The target was a DUF6194 domain-containing protein: MNEESIRRFIASEFAGVDADIGSKEAGSPEIAWRDTFFIYDPQRNLEGSRRFPFATIVTKDYGDFDDKSNLNRPEVFRLNIGVSKETYRSLFPDEAEHDFTALDVLLPHPVYGPNHWVCVLNPSETTFEKLKPLLTEAYRIAVRRFESRASSRE

The starting antibody Fv, numbered sequentially along its heavy (H:) and light (L:) chains, was: VH: QVQLRESGPGLVKPSQTLSLTCTVSGDDDDNSVSYWNWIRQRPGRGLEWIGYIARDGSTDYNPSLRSRIAISLETAKNQLSLRLSSVSAADTAIYYCARREGNWMKVDKPGGFAFWGQGTLVTVSS VL: DIQMTQSPSSLSASVGDRVTITCRASHNIYSYLNWYQQKPGKAPKLLIYAASNLQSGVPSRFSGSGSRTDFTLTISSLQPEDFAAYYCQQGFSKRVTFGQGTRLEIK

Folding the sequences together gives this model.
Amino acid sequence: MNEESIRRFIASEFAGVDADIGSKEAGSPEIAWRDTFFIYDPQRNLEGSRRFPFATIVTKDYGDFDDKSNLNRPEVFRLNIGVSKETYRSLFPDEAEHDFTALDVLLPHPVYGPNHWVCVLNPSETTFEKLKPLLTEAYRIAVRRFESRASSRE
Amino acid sequence: QVQLRESGPGLVKPSQTLSLTCTVSGDDDDNSVSYWNWIRQRPGRGLEWIGYIARDGSTDYNPSLRSRIAISLETAKNQLSLRLSSVSAADTAIYYCARREGNWMKVDKPGGFAFWGQGTLVTVSS
Amino acid sequence: DIQMTQSPSSLSASVGDRVTITCRASHNIYSYLNWYQQKPGKAPKLLIYAASNLQSGVPSRFSGSGSRTDFTLTISSLQPEDFAAYYCQQGFSKRVTFGQGTRLEIK
Repeated sequence: MNEESIRRFIASEFAGVDADIGSKEAGSPEIAWRDTFFIYDPQRNLEGSRRFPFATIVTKDYGDFDDKSNLNRPEVFRLNIGVSKETYRSLFPDEAEHDFTALDVLLPHPVYGPNHWVCVLNPSETTFEKLKPLLTEAYRIAVRRFESRASSRE
Repeated sequence: QVQLRESGPGLVKPSQTLSLTCTVSGDDDDNSVSYWNWIRQRPGRGLEWIGYIARDGSTDYNPSLRSRIAISLETAKNQLSLRLSSVSAADTAIYYCARREGNWMKVDKPGGFAFWGQGTLVTVSS
Repeated sequence: DIQMTQSPSSLSASVGDRVTITCRASHNIYSYLNWYQQKPGKAPKLLIYAASNLQSGVPSRFSGSGSRTDFTLTISSLQPEDFAAYYCQQGFSKRVTFGQGTRLEIK
């Protein structure tokens, strides 16, 4: 799977998704250029912190905040997915050491693992099939969060 | 809305340990990454970062102070603490706790301190 | 560590003036530069985040620009309440660093 095929899958499978690709033309911060943010924004009118992604594709290390995957290698990208606490605990029940640089391996997110994010570097088609249920869950969480905010003041 | 309040003794003797507490209220961050920081300001000087603690207990400290700092988090009491050992007059300052929002992965990220405590003056004097 | 060099260290200006304060980073911090205002006896107040984004409740006369290593805070028409200290801060690294500050005084 490459970045474009992942973007096409998510955009076709999940309604109301804005696949926001960072660029100079879009006014995105330079560090986010070429990165993709998948946001549930069915009316394309969310602003600021309300534009929170349920999945991302990142193509470079982010300073010392997010540098354990060595994303500065040519042609390497990381698909990140925000799952439920229950799903995360099922996938990673033990405190194990991980090689965060490994390709095609489902891993805790090196920074956002404590917030139940998972990731895969350069997923194969076989691995991506296993990620589809995780993407569906992440999407459903984002939809529920959106609907909760629309119906009440927090 | 997140609110922060520092507390602790205003006077500490040289060579003793400075110990401060920051009480956090109004925090709801199930899906965010937050870094709680200690920052100080010596009289007539600029802002000096001391260190942070994250929700998972991970820490990092200003290299110039690292050997003397311990920051801890007690989630049951919604409190973080600072211990600075072997103090001298150079440690006289206003001490702030501040919350740094998570990294740029959130669209409106990154690394700014939008929430500060009022600050507490600590004087190191014999 | 990322060093932040702020200029000038002090500045005198009149109400209505356009004021600029600059900040230079020793490393590429992309756009992750924040600006703060601090009045005597008060905690710092976030003005600008990510180089150019106005924090909620900050007047539109404040603006920020720049990327990579060179950044500018601009006050387009100075008001009496703007006389304060101003600090830049890099938000790129977990190990935070501040500029040394700029005192803006009334002329």

All structures and effects described here are computed predictions and may differ from real binding.

## Step 1: Three loops

The first swaps were H:D30E in CDR-H1, H:D108S in CDR-H3 and L:F92E in CDR-L3. Among target residues, written without a prefix, H:D30 grazed N115, H:D108 lay against G48 and L:F92 against G63. Predicted binding after these swaps was reduced, so the starting design stayed. No reliable pose emerged, leaving the cause open.

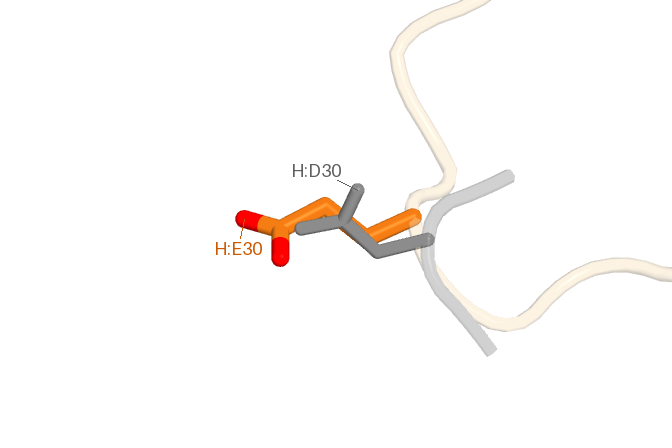
H:D30E overlaid on the earlier pose, with the old side chain gray, the new one orange and no target residue (blue in other close-ups) near enough to draw. Throughout, dashed lines are the polar contacts of just the one model drawn; the discussion ignores those that don't recur across predictions.

## Step 2: Two tyrosines and a lysine

Next came H:Y35S, L:Y32I and L:K94A. H:Y35 touched the target's F65, L:Y32 touched I31, and L:K94 rested on D64 and F65, with a backbone hydrogen bond to D64. When these swaps were introduced, the modelled complex was weaker, and they were dropped. The pose was uncertain, but trimming three contacting side chains plausibly cost packing.

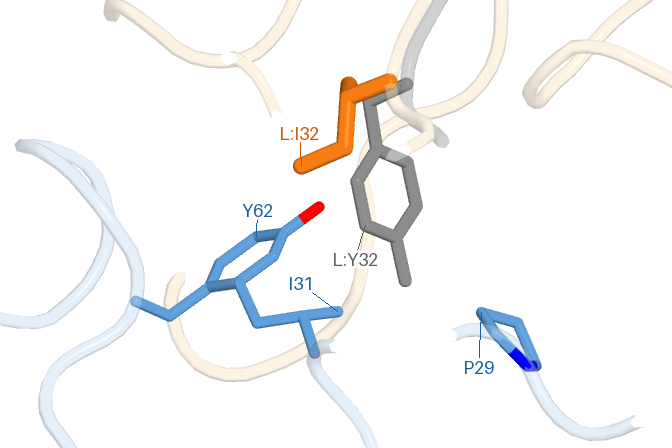
L:Y32I overlaid on the earlier pose, beside target P29, I31 and Y62.

## Step 3: The CDR-H3 methionine

H:M105P alone replaced a side chain nestled against the target's T56, N80, Y112 and W117. With this swap, binding was expected to weaken, so methionine stayed. No dependable pose was found. Proline lacks methionine's reach and restricts the backbone, and either could have mattered.

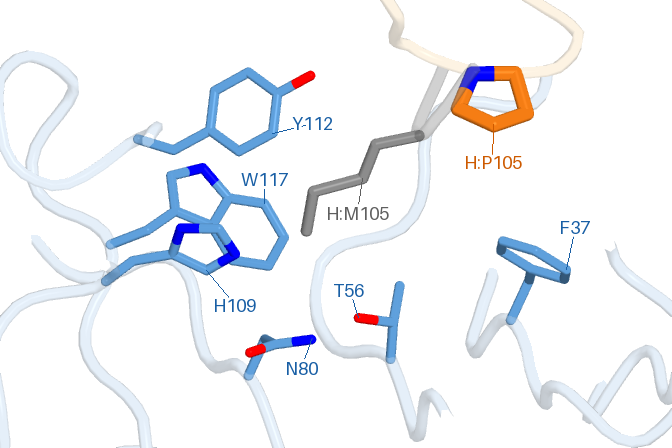
H:M105P overlaid on the earlier pose, among target residues including T56, N80, Y112 and W117.

## Step 4: Neighbors in CDR-L3

L:G91D and L:F92P changed a glycine that brushed the target's F65 and the ring lying on G63. Computed binding fell, and both were discarded. The variant could not be placed reliably, though a new charge beside a proline may have disturbed the loop.

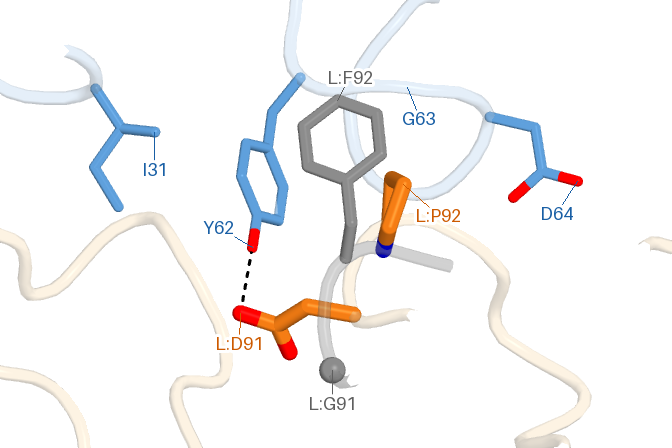
L:G91D and L:F92P with target I31, Y62, G63 and D64.

## Step 5: Two aromatic residues

H:W104Y altered a CDR-H3 tryptophan that skimmed the target's F37 and Y62, while L:F92M replaced the ring on G63. When both were introduced, the predicted complex was weaker, leaving the start as the best design so far. Without a trustworthy pose, contacts offered no explanation.

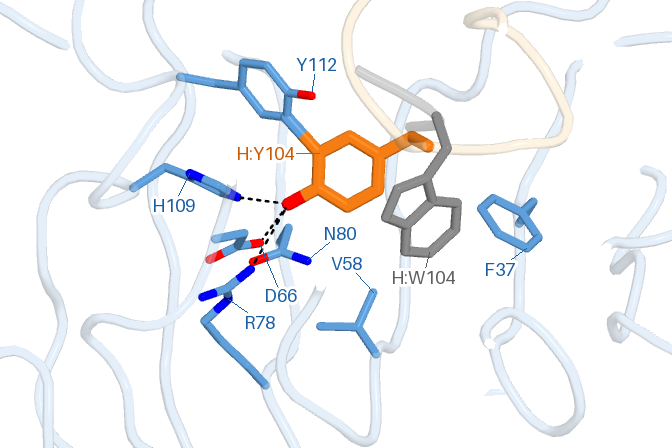
H:W104Y among target residues including F37, D66 and Y112.

## Step 6: Isoleucines in CDR-H3

H:G102I and H:K106I replaced a glycine with no stable contact and a lysine resting on the target's F52. With this pair, binding was expected to improve, and the variant became the best design so far.

H:I102 now met F65, and H:I106 covered S49 as well as F52. Nearby, H:W104 gained I31 and H:M105 gained P53. The branched, nonpolar side chains probably suited the two phenylalanines, although neither swap was tested alone.

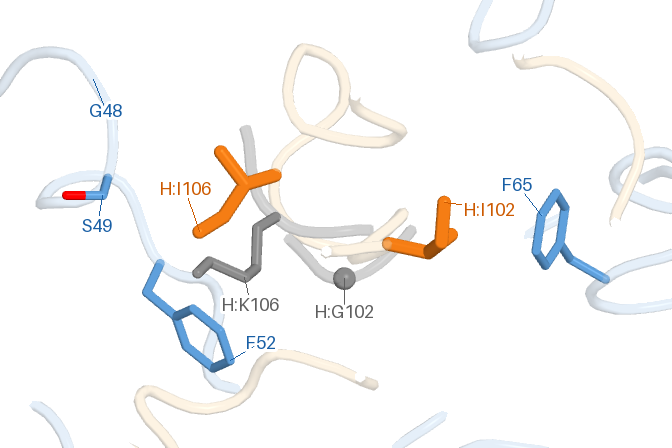
H:G102I and H:K106I with target G48, S49, F52 and F65.

## Step 7: Both third loops

The swaps were H:N103W, H:M105S and L:S93N. H:N103 grazed the target's F52 and Y112, H:M105 contacted F52, P53, Y112 and W117, and L:S93 hydrogen-bonded to D64. Predicted binding afterward was reduced, and none was kept.

H:W103 lay on F52, but H:S105 reached only F37 and P53, and L:N93 touched D64 without the hydrogen bond. H:W104 traded packing against I31, Y62 and F65 for Y112. The losses likely outweighed the gains.

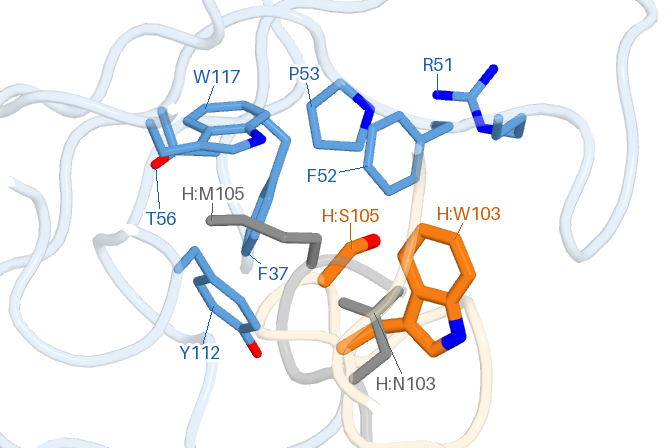
H:N103W and H:M105S with target residues including F37, F52, P53 and W117.

## Step 8: CDR-H3 and CDR-L1

H:I102T and H:N103Y accompanied L:Y30R. H:I102 sat on the target's F65, H:N103 brushed F52 and Y112, and L:Y30 covered the helix residues E30 and I31. When these swaps were introduced, the modelled complex was far weaker, and they were rejected.

The binder shifted. H:T102 only grazed Y112, H:Y103 had no stable partner, and L:R30 skimmed K60 and D61. H:W104 lost its hold on Y62, F65 and Y112. Losing nonpolar packing probably cost more than new light-chain contacts with E30 and Y62 repaid.

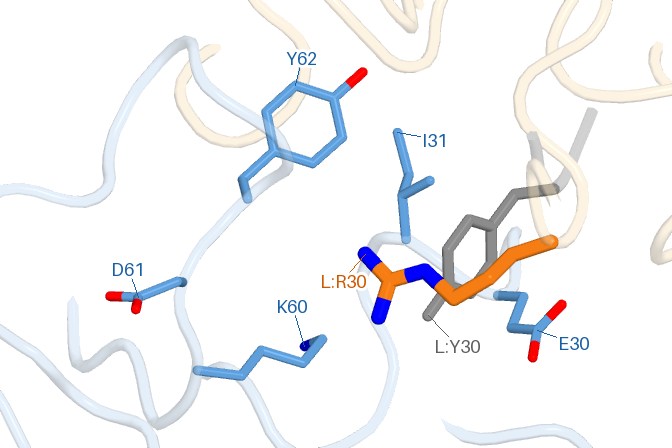
L:Y30R with target E30, I31, K60, D61 and Y62.

## Step 9: Two charges and an amide

H:N31R, H:W104Q and L:S31E came together. H:N31 touched the target's F52, and L:S31 had no lasting contact. H:W104 lay against I31, Y62 and F65, with a backbone hydrogen bond to Y112. Computed binding improved, and all three were carried forward.

H:Q104 kept that bond, contacted Y62 and Y112, and hydrogen-bonded to D66. L:E31 met P29 and hydrogen-bonded to the backbone of E30, while H:R31 stayed on F52. The new bonds may have offset the like charges placed near E30 and R145.

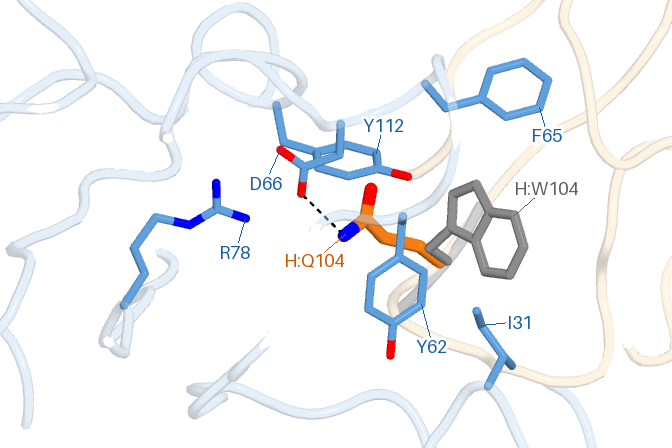
H:W104Q with target residues including Y62, D66 and Y112.

## Step 10: CDR-H1 and CDR-L3

H:S32E and L:G91A changed residues that lightly touched the target's N115 and F65, respectively, and L:F92D replaced the ring on G63. With these swaps, binding was expected to weaken greatly, so the step 9 design stayed. No credible pose remained, though an acid near the target's D64 may have been repelled.

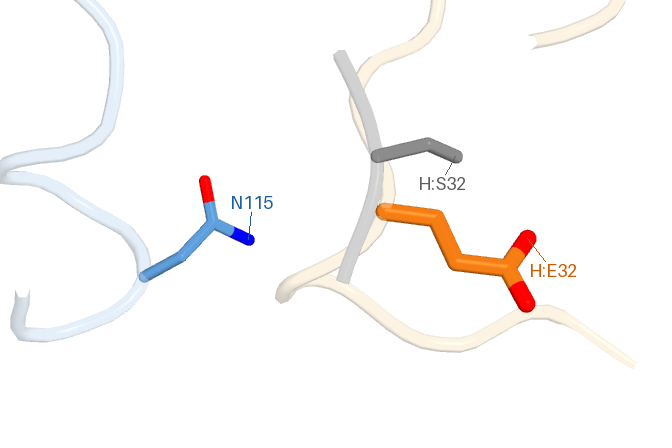
H:S32E overlaid on the earlier pose, beside target N115.

## Step 11: Three rings

The swaps were H:P110G, L:Y32L and L:F92Y. H:P110 in CDR-H3 had no consistent contact, L:Y32 touched the target's I31, and L:F92 lay on G63. When they were introduced, the predicted complex was tighter, making this the best design so far.

L:Y92 kept G63 and added I31, L:L32 met Y62, and H:G110 still had no stable partner. Unlike earlier replacements of L:F92, tyrosine preserved an aromatic ring that could lie flat against glycine, though its own contribution was not isolated.

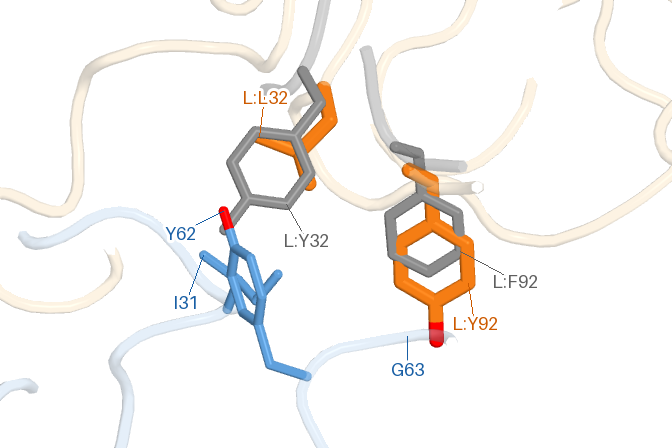
L:F92Y and L:Y32L with target I31, Y62 and G63.

## Step 12: A CDR-H1 serine

H:S32N changed a residue that just reached the target's Y112 and N115. Predicted binding afterward was about the same, and serine stayed. H:N32 made a backbone hydrogen bond to N115 and H:I102 gained Y62, but H:R31 pressed against the similarly charged R145, perhaps cancelling the benefit.

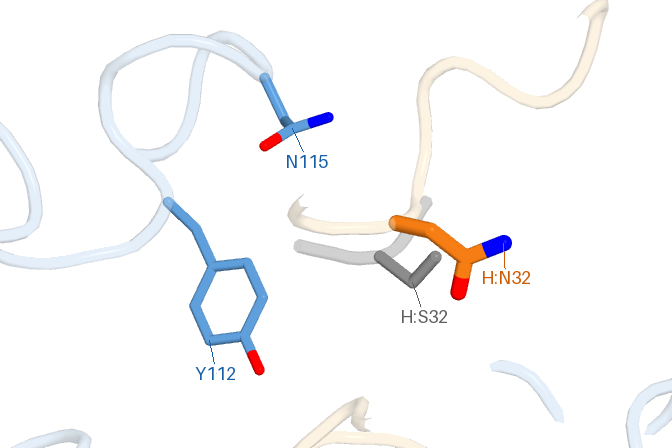
H:S32N with target Y112 and N115.

## Step 13: Three polar residues

H:N103L, L:E31K and L:S93W followed. H:N103 grazed the target's F52 and Y112, L:E31 touched P29 and hydrogen-bonded to the E30 backbone, and L:S93 hydrogen-bonded to D64. With these swaps, binding was expected to weaken sharply, and none survived. The pose was unresolved, but both bonds were plausibly lost, since lysine cannot accept a hydrogen bond and tryptophan is much bulkier than serine.

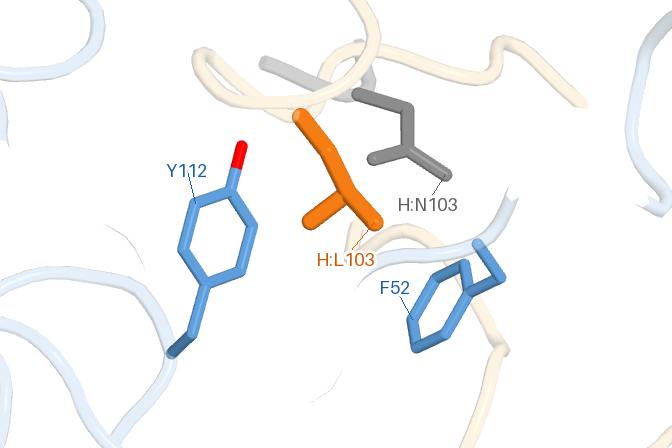
H:N103L overlaid with the residue it replaced, beside target F52 and Y112.

## Step 14: A CDR-H3 glycine

H:G111P replaced a glycine with no persistent target contact. When it was introduced, the modelled complex was tighter, and the swap was kept. The proline had no stable partner either, but H:K109 gained the target's I31 and Y62 while H:I106 left S49 and F52. This suggested an indirect effect through the loop's shape or stiffness.

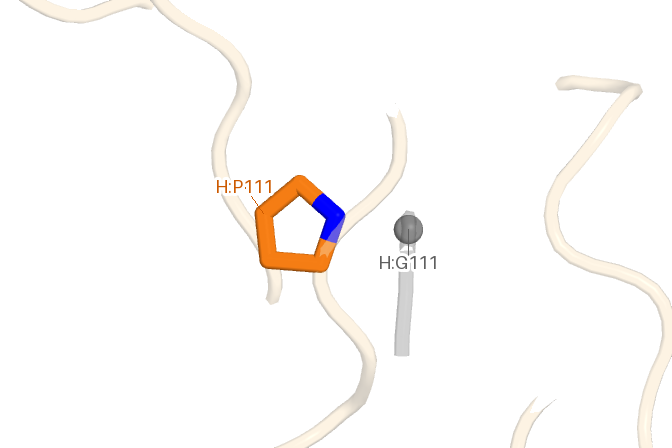
H:G111P, with no target residue near enough to draw.

## Step 15: Serines in the heavy chain

H:T59S in CDR-H2 and H:G112S in CDR-H3 changed residues without regular target contacts. Computed binding improved, and both were kept.

Neither serine engaged the target steadily. However, H:Q104 gained F52, H:M105 gained F37 and H:I106 gained I31, while H:K109 released I31 and Y62. CDR-H3 had apparently resettled, though the contacts did not reveal which swap was responsible.

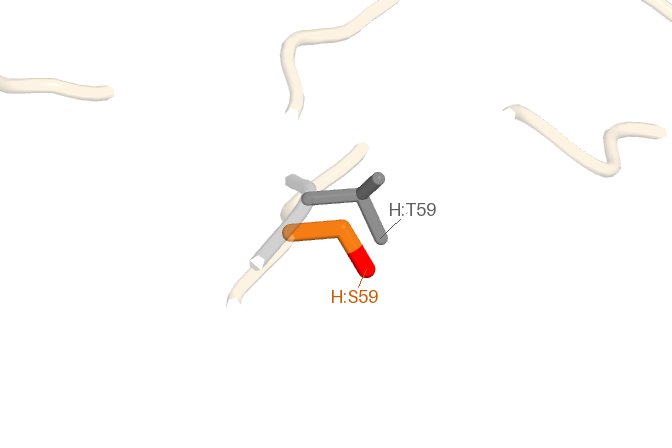
H:T59S, with no target residue near enough to draw.

## What the predictions favored

Step 15 gave the best design overall, predicted to bind far better than the start: VH: QVQLRESGPGLVKPSQTLSLTCTVSGDDDDRSVSYWNWIRQRPGRGLEWIGYIARDGSSDYNPSLRSRIAISLETAKNQLSLRLSSVSAADTAIYYCARREINQMIVDKGPSFAFWGQGTLVTVSS VL: DIQMTQSPSSLSASVGDRVTITCRASHNIYELLNWYQQKPGKAPKLLIYAASNLQSGVPSRFSGSGSRTDFTLTISSLQPEDFAAYYCQQGYSKRVTFGQGTRLEIK

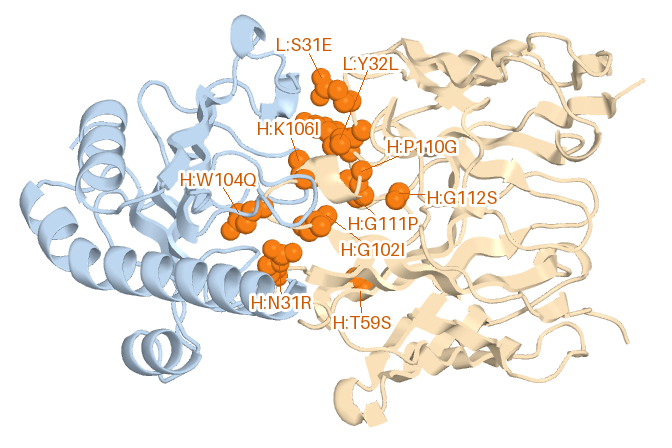
The final complex, with the target pale blue, the binder pale orange and side chains that differ from the start as orange spheres.

The predictions favored a CDR-H3 that spread nonpolar side chains across the target: H:I102 on F65 and Y112, H:M105 on F37 and P53, and H:I106 on I31 and Y62. A polar glutamine fitted at H:104, among F52, Y112 and W117. Proline helped at H:111, where it eventually touched F65, but hurt at H:105.

Around this core, the preferred design kept aromatic rings at H:35, L:30 and L:92, against F65, the E30–I31 pair and G63, respectively. Polar contacts completed the interface. H:D30 and L:R68 formed salt bridges with R145 and E30, L:E31 hydrogen-bonded to the helix backbone, and L:S93 and L:K94 held D64.

The predictions disfavored variants that shortened H:M105, removed the aromatic ring at L:30 or L:92, replaced L:S93 or reversed the charge of L:E31. Apart from H:M105P, these swaps all came with others, so each was a warning rather than an established cause.